# Fitting a minibinder to a cyanobacterial sigma factor

The surface this binder covers is made of several helices and the loops beside them, with hydrophobic side chains lying among charged and polar ones. It belongs to a sigma-70 family RNA polymerase sigma factor from Cyanophyceae.

The target sequence, possibly one domain of the protein: MNITDRDSNPIDAEVLPLLLEARQYPPGHHKRKQCLSKIIRIIQKSKKLWYEHTPYYEDALQLTWLYFCQNICEEGTGKQFDPDRSSIITWLNQYLKWRLRDFQISKAQYHARFCFPISSTGANQACDAMANLAAPPDIPPILEVTRHWVETDPTGELRGLHILNRPDVNCQVLLLKRIFSDMQWDQISQEFDLPISTLSSFFQRRCMPVVKKFGEQQGFLDHKHP

The starting design, a helical minibinder of 94 residues: MSAAERRYRRERREVKRLAEEALKASGDELERLLDRMQEILVSSRDPYTKNLLEVHREIRVLFLYVRPDSEESKKDLAYAIKKFIRLIDAIDAA

The two are predicted to dock like this:
């Protein structure tokens, strides 16, 4: 959930001077640590970080503070935080929600505490004790955004691209089956009574350019500044 | 260990091997590896198949967007493949 307008004024106004000061010092410098600790306290007092009731919430939060420490002042394991592109709360909540999704998918990996030598769960501890651990990179929720776009087809473009005389065999349907329903081309071929080569060639030639355009527009993996 | 669990461990070992190859592959070779992984997973009765397929779908979507000239896209794809491998290791350790 993105609530940038309500998050941006008071929290960002308080954080930005501290961030600019922190960025004047190299990693590990005590004055940088002081500034980052103050920023962490401001964020915690705001109570605007995403919360959910799961056994792995504290683990995901610890990863989020590790990511904060590694990427707020410079590019580390992900892109450097840019206050002109998002509020600090939006930036952290996106990352936190991604890590919570990771834990949810990897239920067998609930022992993630073995991967983090934990003597404390405090945010300040993340900046100090976990400096030699790499935070996971900032991967946006590409799967969820792509699924939603394909399911809704808001411009109708995916449905409008179809095999000749077969409007039921269109890019929306092929993406849903091939990507989101785990179907192989031979299963899709059998269902629609069309050759595999016909389906795969159509998909590559007509559907994939639209998919690539969407990914570029969203800025997922590589984008050009407009 | 039951006969079913021995079968599931063999299946997970094979998809892990394919994922390790996928880290070194690109283009058509990578797509073929992802397809082979999916074939094994959808045909499996392993209780963890749903979890593994969800991560596989994430890899597949990242593959749709990957570009040879984008280091960011390649890092994101590799991270997702490594996550798949780590999930298998966690399942086998349980």
């Amino acid at each position: 959930m993105n609530i940038t307008d309500r998050d941006s004024n008071p929290i960002d106004a308080e954080v930005l001077p501290l961030l600019l000061e922190a960025r004047q010092y190299p990693p590990g410098h005590h004055k940088r640590k002081q500034c980052l600790s103050k920023i962490i306290r401001i964020i915690q007092k705001s109570k605007k970080l995403w919360y959910e009731h799961t056994p792995y919430y504290e683990d995901a939060l610890q990863l989020t503070w590790l990511y904060f420490c590694q990427n707020i002042c410079e590019e580390g394991t992900g892109k450097q935080f840019d206050p002109d592109r998002s509020s600090i709360i939006t930036w952290l909540n996106q990352y936190l929600k991604w890590r919570l999704r990771d834990f949810q998918i990897s239920k067998a990996q609930y022992h993630a505490r073995f991967c983090f030598p934990i003597s404390s769960t405090g945010a300040n501890q993340a900046c100090d004790a976990m400096a030699n651990l790499a935070a996971p990179p900032d991967i946006p929720p590409i799967l969820e955004v792509t699924r939603h776009w394909v399911e809704t087809d808001p411009t109708g473009e995916l449905r409008g691209l179809h095999i000749l005389n077969r409007p039921d065999v269109n890019c929306q349907v092929l993406l849903l089956k091939r990507i989101f329903s785990d179907m192989q081309w031979d299963q899709i071929s059998q269902e629609f009574d069309l050759p595999i080569s016909t389906l795969s060639s159509f998909f590559q030639r007509r559907c994939m350019p639209v998919v690539k355009k969407f990914g570029e527009q969203q800025g997922f993996l590589d984008h050009k500044h407009p | 260990m039951s006969a079913a669990e021995r079968r599931y461990r063999r299946e997970r070992r094979e998809v892990k091997r394919l994922a390790e190859e996928a880290l070194k592959a690109s283009g058509d070779e990578l797509e073929r590896l992802l397809d082979r992984m999916q074939e094994i997973l959808v045909s499996s009765r392993d209780p963890y198949t749903k979890n593994l397929l969800e991560v596989h779908r994430e890899i597949r979507v990242l593959f749709l967007y990957v570009r040879p000239d984008s280091e960011e896209s390649k890092k994101d794809l590799a991270y997702a493949i490594k996550k798949f491998i780590r999930l298998i290791d966690a399942i086998d350790a349980a």

Each trial mutates the binder and compares the result with the incumbent, the best design so far. All structures and changes in binding are computed, and none is checked by experiment.

## 1. What does D to L at position 76 do?

Predicted binding is about the same. On binder helix 4, D76 rests against target I139, while leucine meets target L221 in a shifted pose. Binder E58 and R67 gain contacts, to no clear benefit, and the starting design stays.

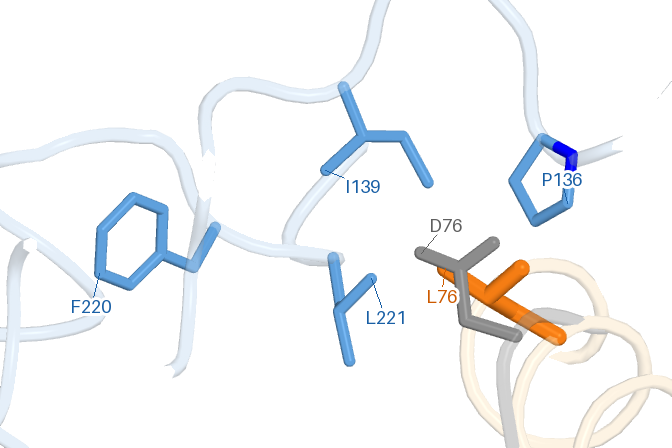
D to L at position 76, with the old side chain gray, the new one orange, and target P136, I139, F220 and L221 blue. In every panel, a dashed line is a polar contact in that particular model; the text follows the consensus of the predictions, so the two can differ.

## 2. How does Y to G at position 65 fare?

This variant is a far poorer predicted binder. Y65, on binder helix 3, nestles among target I142, V211, G215, F220 and L221 and hydrogen bonds to T146. With glycine, the binder cannot be placed reliably. The ring probably anchors the interface, and glycine may also loosen the helix.

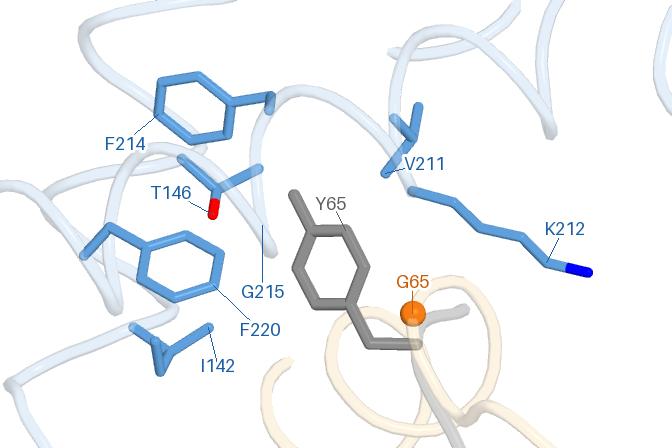
Y to G at position 65, among target residues including I142, T146, V211 and F220.

## 3. What follows from R to V at position 57?

The mutation is computed to be unfavorable. R57, on binder helix 3, lies against target F180 and D182 and forms a salt bridge with the latter. Valine keeps only the F180 contact, and binder S70 loses a hydrogen bond. The bridge seems worth the cost of holding arginine near the target's positive R147.

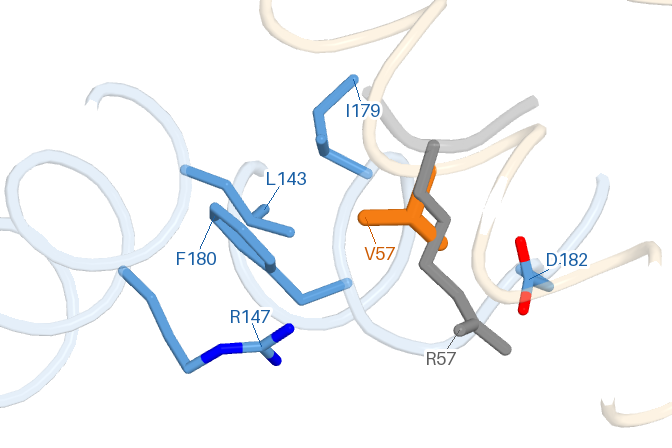
R to V at position 57, beside target L143, R147, I179, F180 and D182.

## 4. What about Y to M at position 79?

Predicted binding hardly moves. Y79, on binder helix 4, leans on target P136 and P137, whereas methionine finds no lasting partner. The pose shifts, and binder S70 and S73 let go of target L221. These loop contacts appear dispensable, but the incumbent stays.

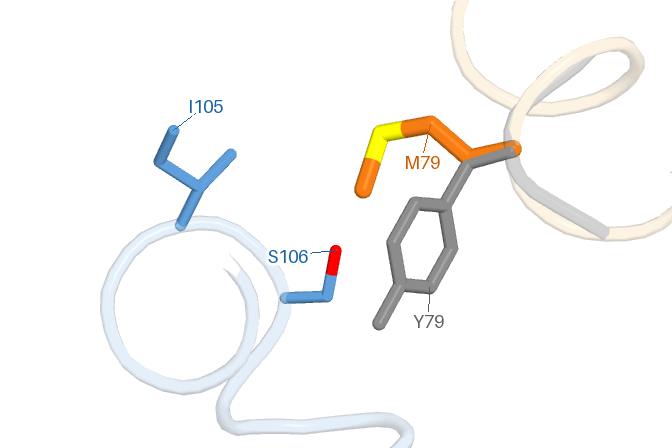
Y to M at position 79, with the old binder overlaid on the new pose near target I105 and S106.

## 5. How does K to E at position 50 fare?

The result is a better predicted binder and becomes the incumbent. Neither side chain at this helix 3 position keeps in touch with the target, and binder S73 loses its contact with target L221, so the contacts do not explain the gain. A longer-range effect of reversing the charge is one possibility.

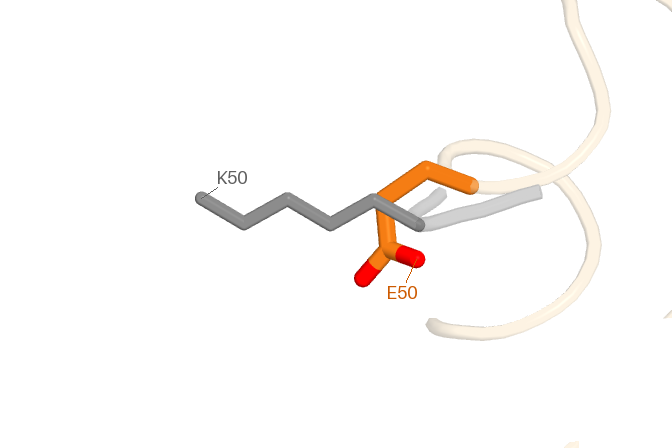
K to E at position 50, with no target residue near enough to draw.

## 6. What does E to R at position 72 do?

It is computed to be roughly neutral and is not kept. E72, on binder helix 4, touches target H223. In a shifted pose, arginine retains that contact and reaches target D138 with a salt bridge and a hydrogen bond to its backbone. It also approaches target K79, where repulsion may offset the gain.

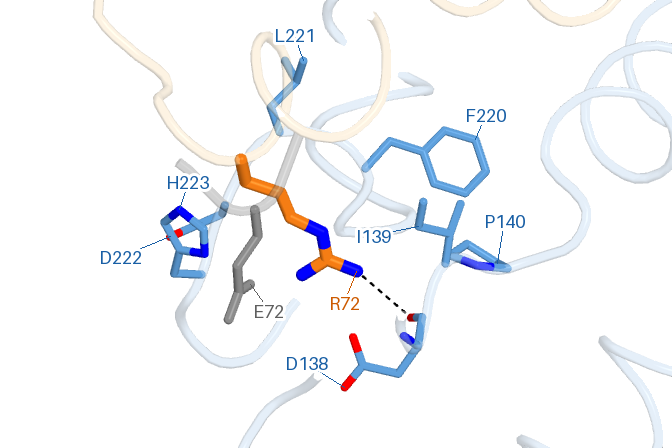
E to R at position 72, near target loop residues including D138, I139, D222 and H223.

## 7. What comes of Q to V at position 38 with D to L at position 76?

The pair is computed to be favorable, and both mutations enter the incumbent. On binder helix 2, valine gives up glutamine's hydrogen bond to target Q184 but stays against D182. Binder D76, which by now hydrogen bonds to target H223, gives way to a leucine lying against target P137, I139 and L221, a good chemical match.

The pose shifts, and binder R60 leaves the like charge of target R178 for a salt bridge with D182 and a hydrogen bond to the I179 backbone. Neither mutation can take sole credit: L76 makes little difference in trial 1, but that binder lacks E50.

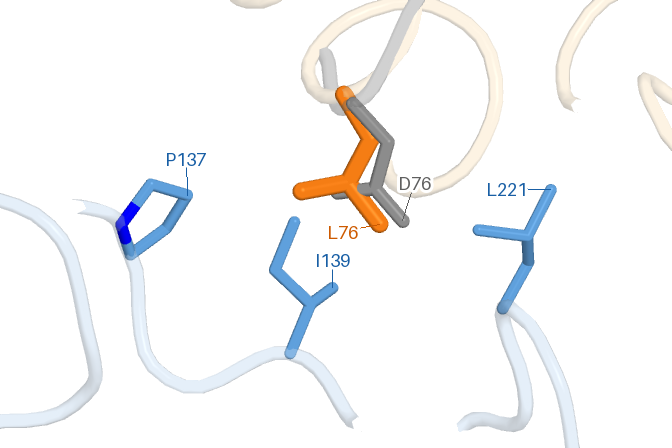
D to L at position 76, with the old binder overlaid on the new pose beside target P137, I139 and L221.

## 8. What comes of L to Y at position 53 with E to N at position 54?

Together they make a far poorer predicted binder. Both sit on binder helix 3. Tyrosine touches target D182 as leucine does, but asparagine trades E54's contact with target L143 and salt bridge with R147 for a contact with F114. Binder R60 also loses its bridge and returns toward target R178. Lost charge pairing is a plausible cause, though neither mutation is tested alone.

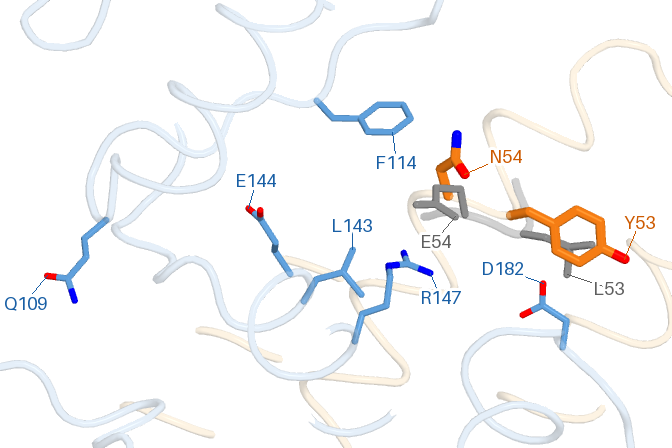
L to Y at position 53 and E to N at position 54, with target residues including F114, L143, R147 and D182.

## 9. How do Y to H at position 48 and Y to R at position 65 fare?

They are computed to be strongly unfavorable, and no dependable complex emerges. Y48, on binder helix 3, has no persistent target contact, while Y65 fills a largely hydrophobic pocket. Putting a charge there is the likelier problem, although histidine may contribute.

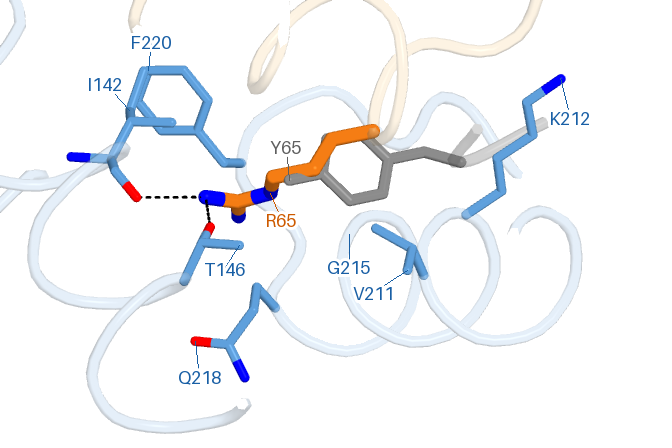
Y to R at position 65, among target residues including I142, T146, V211 and F220.

## 10. What does E to R at position 72 do in the present incumbent?

Again, predicted binding is essentially unchanged. Where glutamate touches target H223, arginine forms a salt bridge with D138, hydrogen bonds to the G219 backbone and lies along F220, L221 and D222. Contacts with loops may repay little of the cost of immobilizing a long side chain. The binder keeps E72.

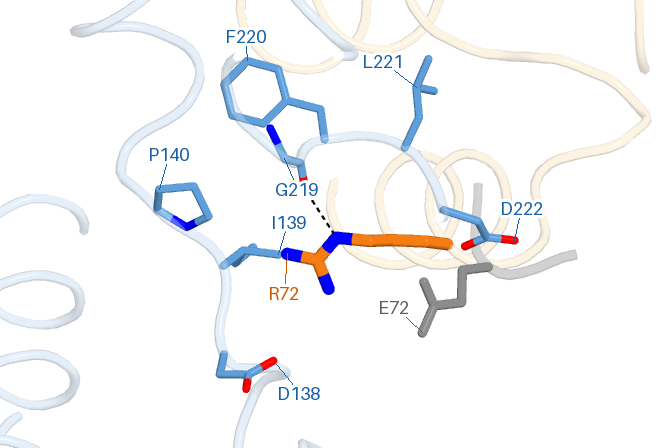
E to R at position 72, with target residues including D138, G219, F220, L221 and D222.

## 11. What about L to M at position 64 with Y to F at position 65?

The pair is computed to be about neutral and is set aside. On binder helix 3, methionine keeps leucine's contacts with target I179, M208, V211 and K212 and adds L175. Phenylalanine occupies tyrosine's pocket without the hydrogen bond to target T146. This suggests that the ring matters more than the hydroxyl, unless methionine masks a loss.

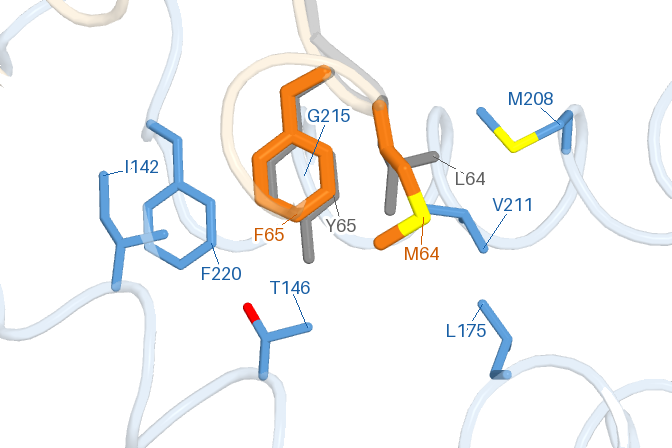
L to M at position 64 and Y to F at position 65, with target residues including T146, L175, M208 and F220.

## 12. What follows from L to D at position 64 with A to W at position 90?

This design is a much poorer predicted binder and adopts a different pose. Aspartate abandons leucine's patch of target I179, M208 and V211 and only grazes G28 and K33. On binder helix 4, tryptophan meets target I139, where alanine has no regular partner. The cost of burying a carboxylate could explain the move, but so could the bulky new ring.

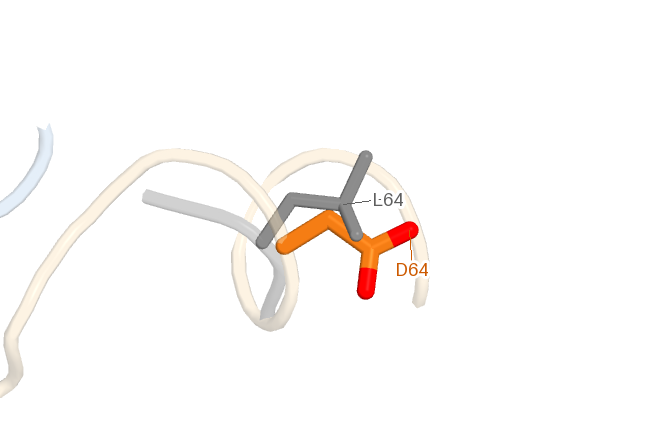
L to D at position 64, with the old binder overlaid on the new pose and no target residue close enough to show.

## 13. How do L to Y at position 62 and Y to R at position 65 fare?

The combination is computed to be highly unfavorable, leaving no trustworthy pose. In the incumbent, both of these helix 3 residues touch target I142. Arginine at 65 is shared with trial 9, which strengthens the suspicion that the pocket rejects it. The effect of tyrosine at 62 remains unknown.

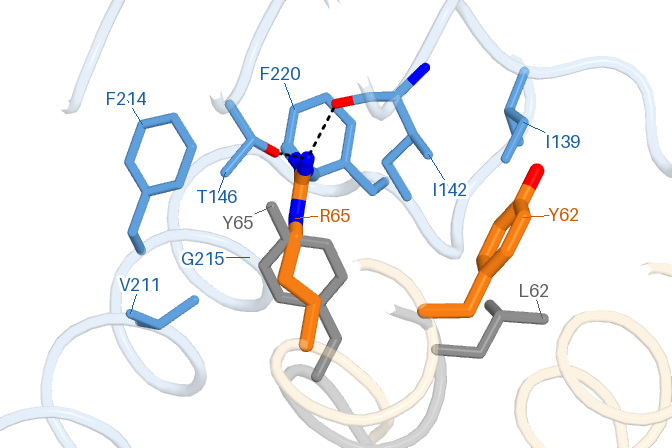
L to Y at position 62 and Y to R at position 65, with target residues including I139, I142, T146 and F220.

## 14. What does L to A at position 62 do?

It gives a better predicted binder, which takes over as the incumbent. Leucine presses on target I142, and alanine only brushes it. Meanwhile binder E58 reaches I142, binder R60 settles against target I179, and binder S70 hydrogen bonds to the backbone of target D222. A small, helix-friendly residue may give its neighbors room to fit.

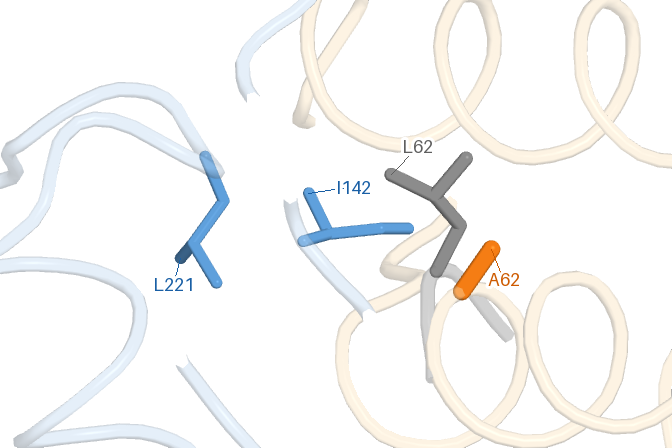
L to A at position 62, beside target I142 and L221.

## 15. What about V to M at position 61?

Methionine makes a poorer predicted binder. On binder helix 3, valine fits against target I142, T146 and F180. The longer side chain keeps F180 but moves to L143 and R147. The pose shifts, binder E54 and E58 lose hydrophobic contacts, and binder R60 again nears target R178. The site seems sized for a compact residue.

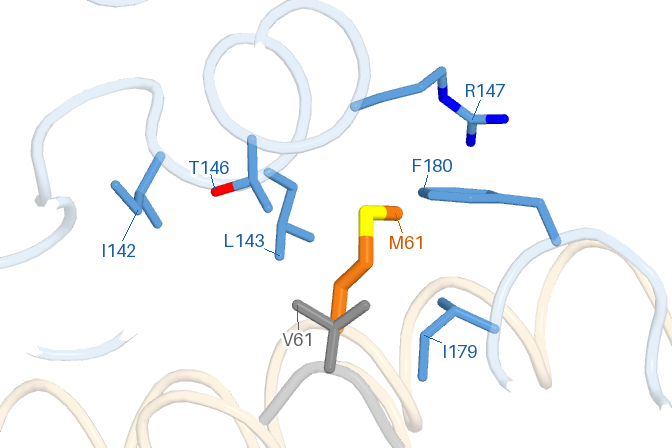
V to M at position 61, with target I142, L143, T146, R147, I179 and F180.

## 16. How does R to Q at position 67 fare?

Predicted binding is comparable, so the incumbent stands. From the loop after binder helix 3, R67 forms a salt bridge with target E216, touches L221 and K224, and hydrogen bonds to the D222 backbone. Glutamine simply rests on target K212 and L221. Competition from water may make arginine's polar contacts worth little.

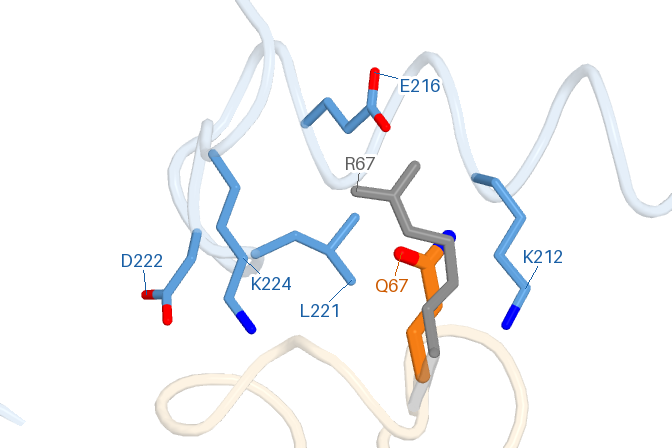
R to Q at position 67, near target K212, E216, L221, D222 and K224.

## 17. What comes of E to K at position 39 with L to V at position 76?

The computed effect is close to neutral, and neither mutation is kept. On binder helix 2, lysine lies against target Q184, which glutamate only skims. At position 76, leucine's contacts with target I139, P140 and F220 become valine's with P140 and I142. One hydrophobic arrangement apparently substitutes for another.

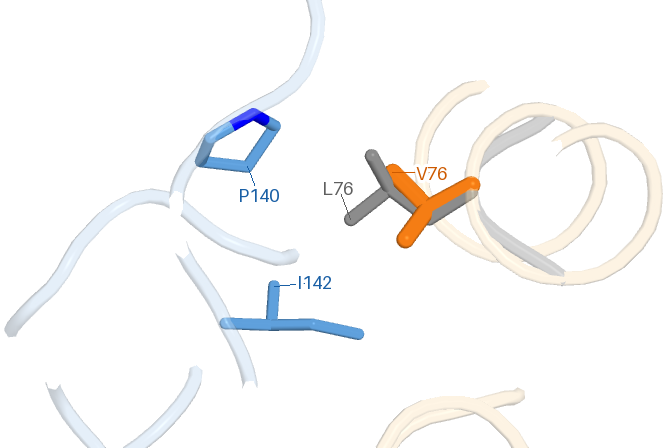
L to V at position 76, with the old binder overlaid on the new pose beside target P140 and I142.

## 18. What follows from E to R at position 39?

This variant is neither a better nor a poorer predicted binder. Arginine turns glutamate's glancing contact with target Q184 into closer packing and a hydrogen bond, and the pose shifts. As with lysine, more contact here seems to add little, and the binder keeps E39.

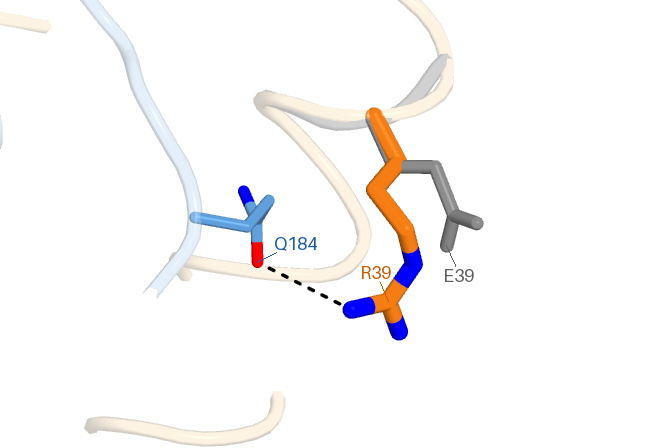
E to R at position 39, with the old binder overlaid on the new pose next to target Q184.

## The final design

The best design of the series: MSAAERRYRRERREVKRLAEEALKASGDELERLLDRMVEILVSSRDPYTENLLEVHREIRVAFLYVRPDSEESKKLLAYAIKKFIRLIDAIDAA

It carries K to E at position 50, Q to V at position 38, D to L at position 76 and L to A at position 62. It is a far better predicted binder than the starting design, and its interface is modelled with confidence.

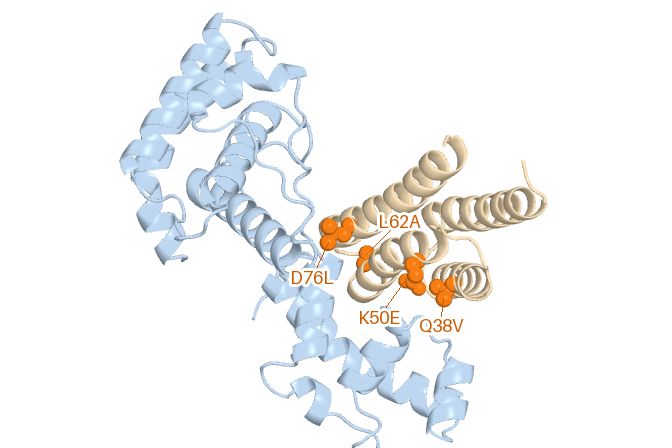
The final complex, with the target pale blue, the binder pale orange, and side chains that differ from the start as orange spheres.

## What this target wants from a binder

The predictions favor an interface carried by binder helix 3, with a hydrophobic center. Position 65 suits an aromatic ring, lying against target V211, G215, F220 and L221. Position 64 suits leucine or methionine against target I179, M208 and V211. Compact residues do best nearby, with valine preferred to methionine at 61 and alanine to leucine at 62.

Around this center, the favored designs match charges. Binder E54 pairs with target R147, binder R57 and R60 with target D182, and binder E31 and D35 with target R178, although only R57 among these is mutated alone. Glutamate at binder position 50 helps without a lasting contact, and V38 and L76 help as a pair. Binder positions 39, 67, 72 and 79 tolerate the substitutions tried, and extra contacts there bring no clear predicted gain.

The predictions argue against glycine at 65, extra length at 61, and giving up the salt bridge at 57. On the less certain evidence of paired mutations, they also discourage changing L53 and E54 to tyrosine and asparagine, or placing a charge at 64 or 65.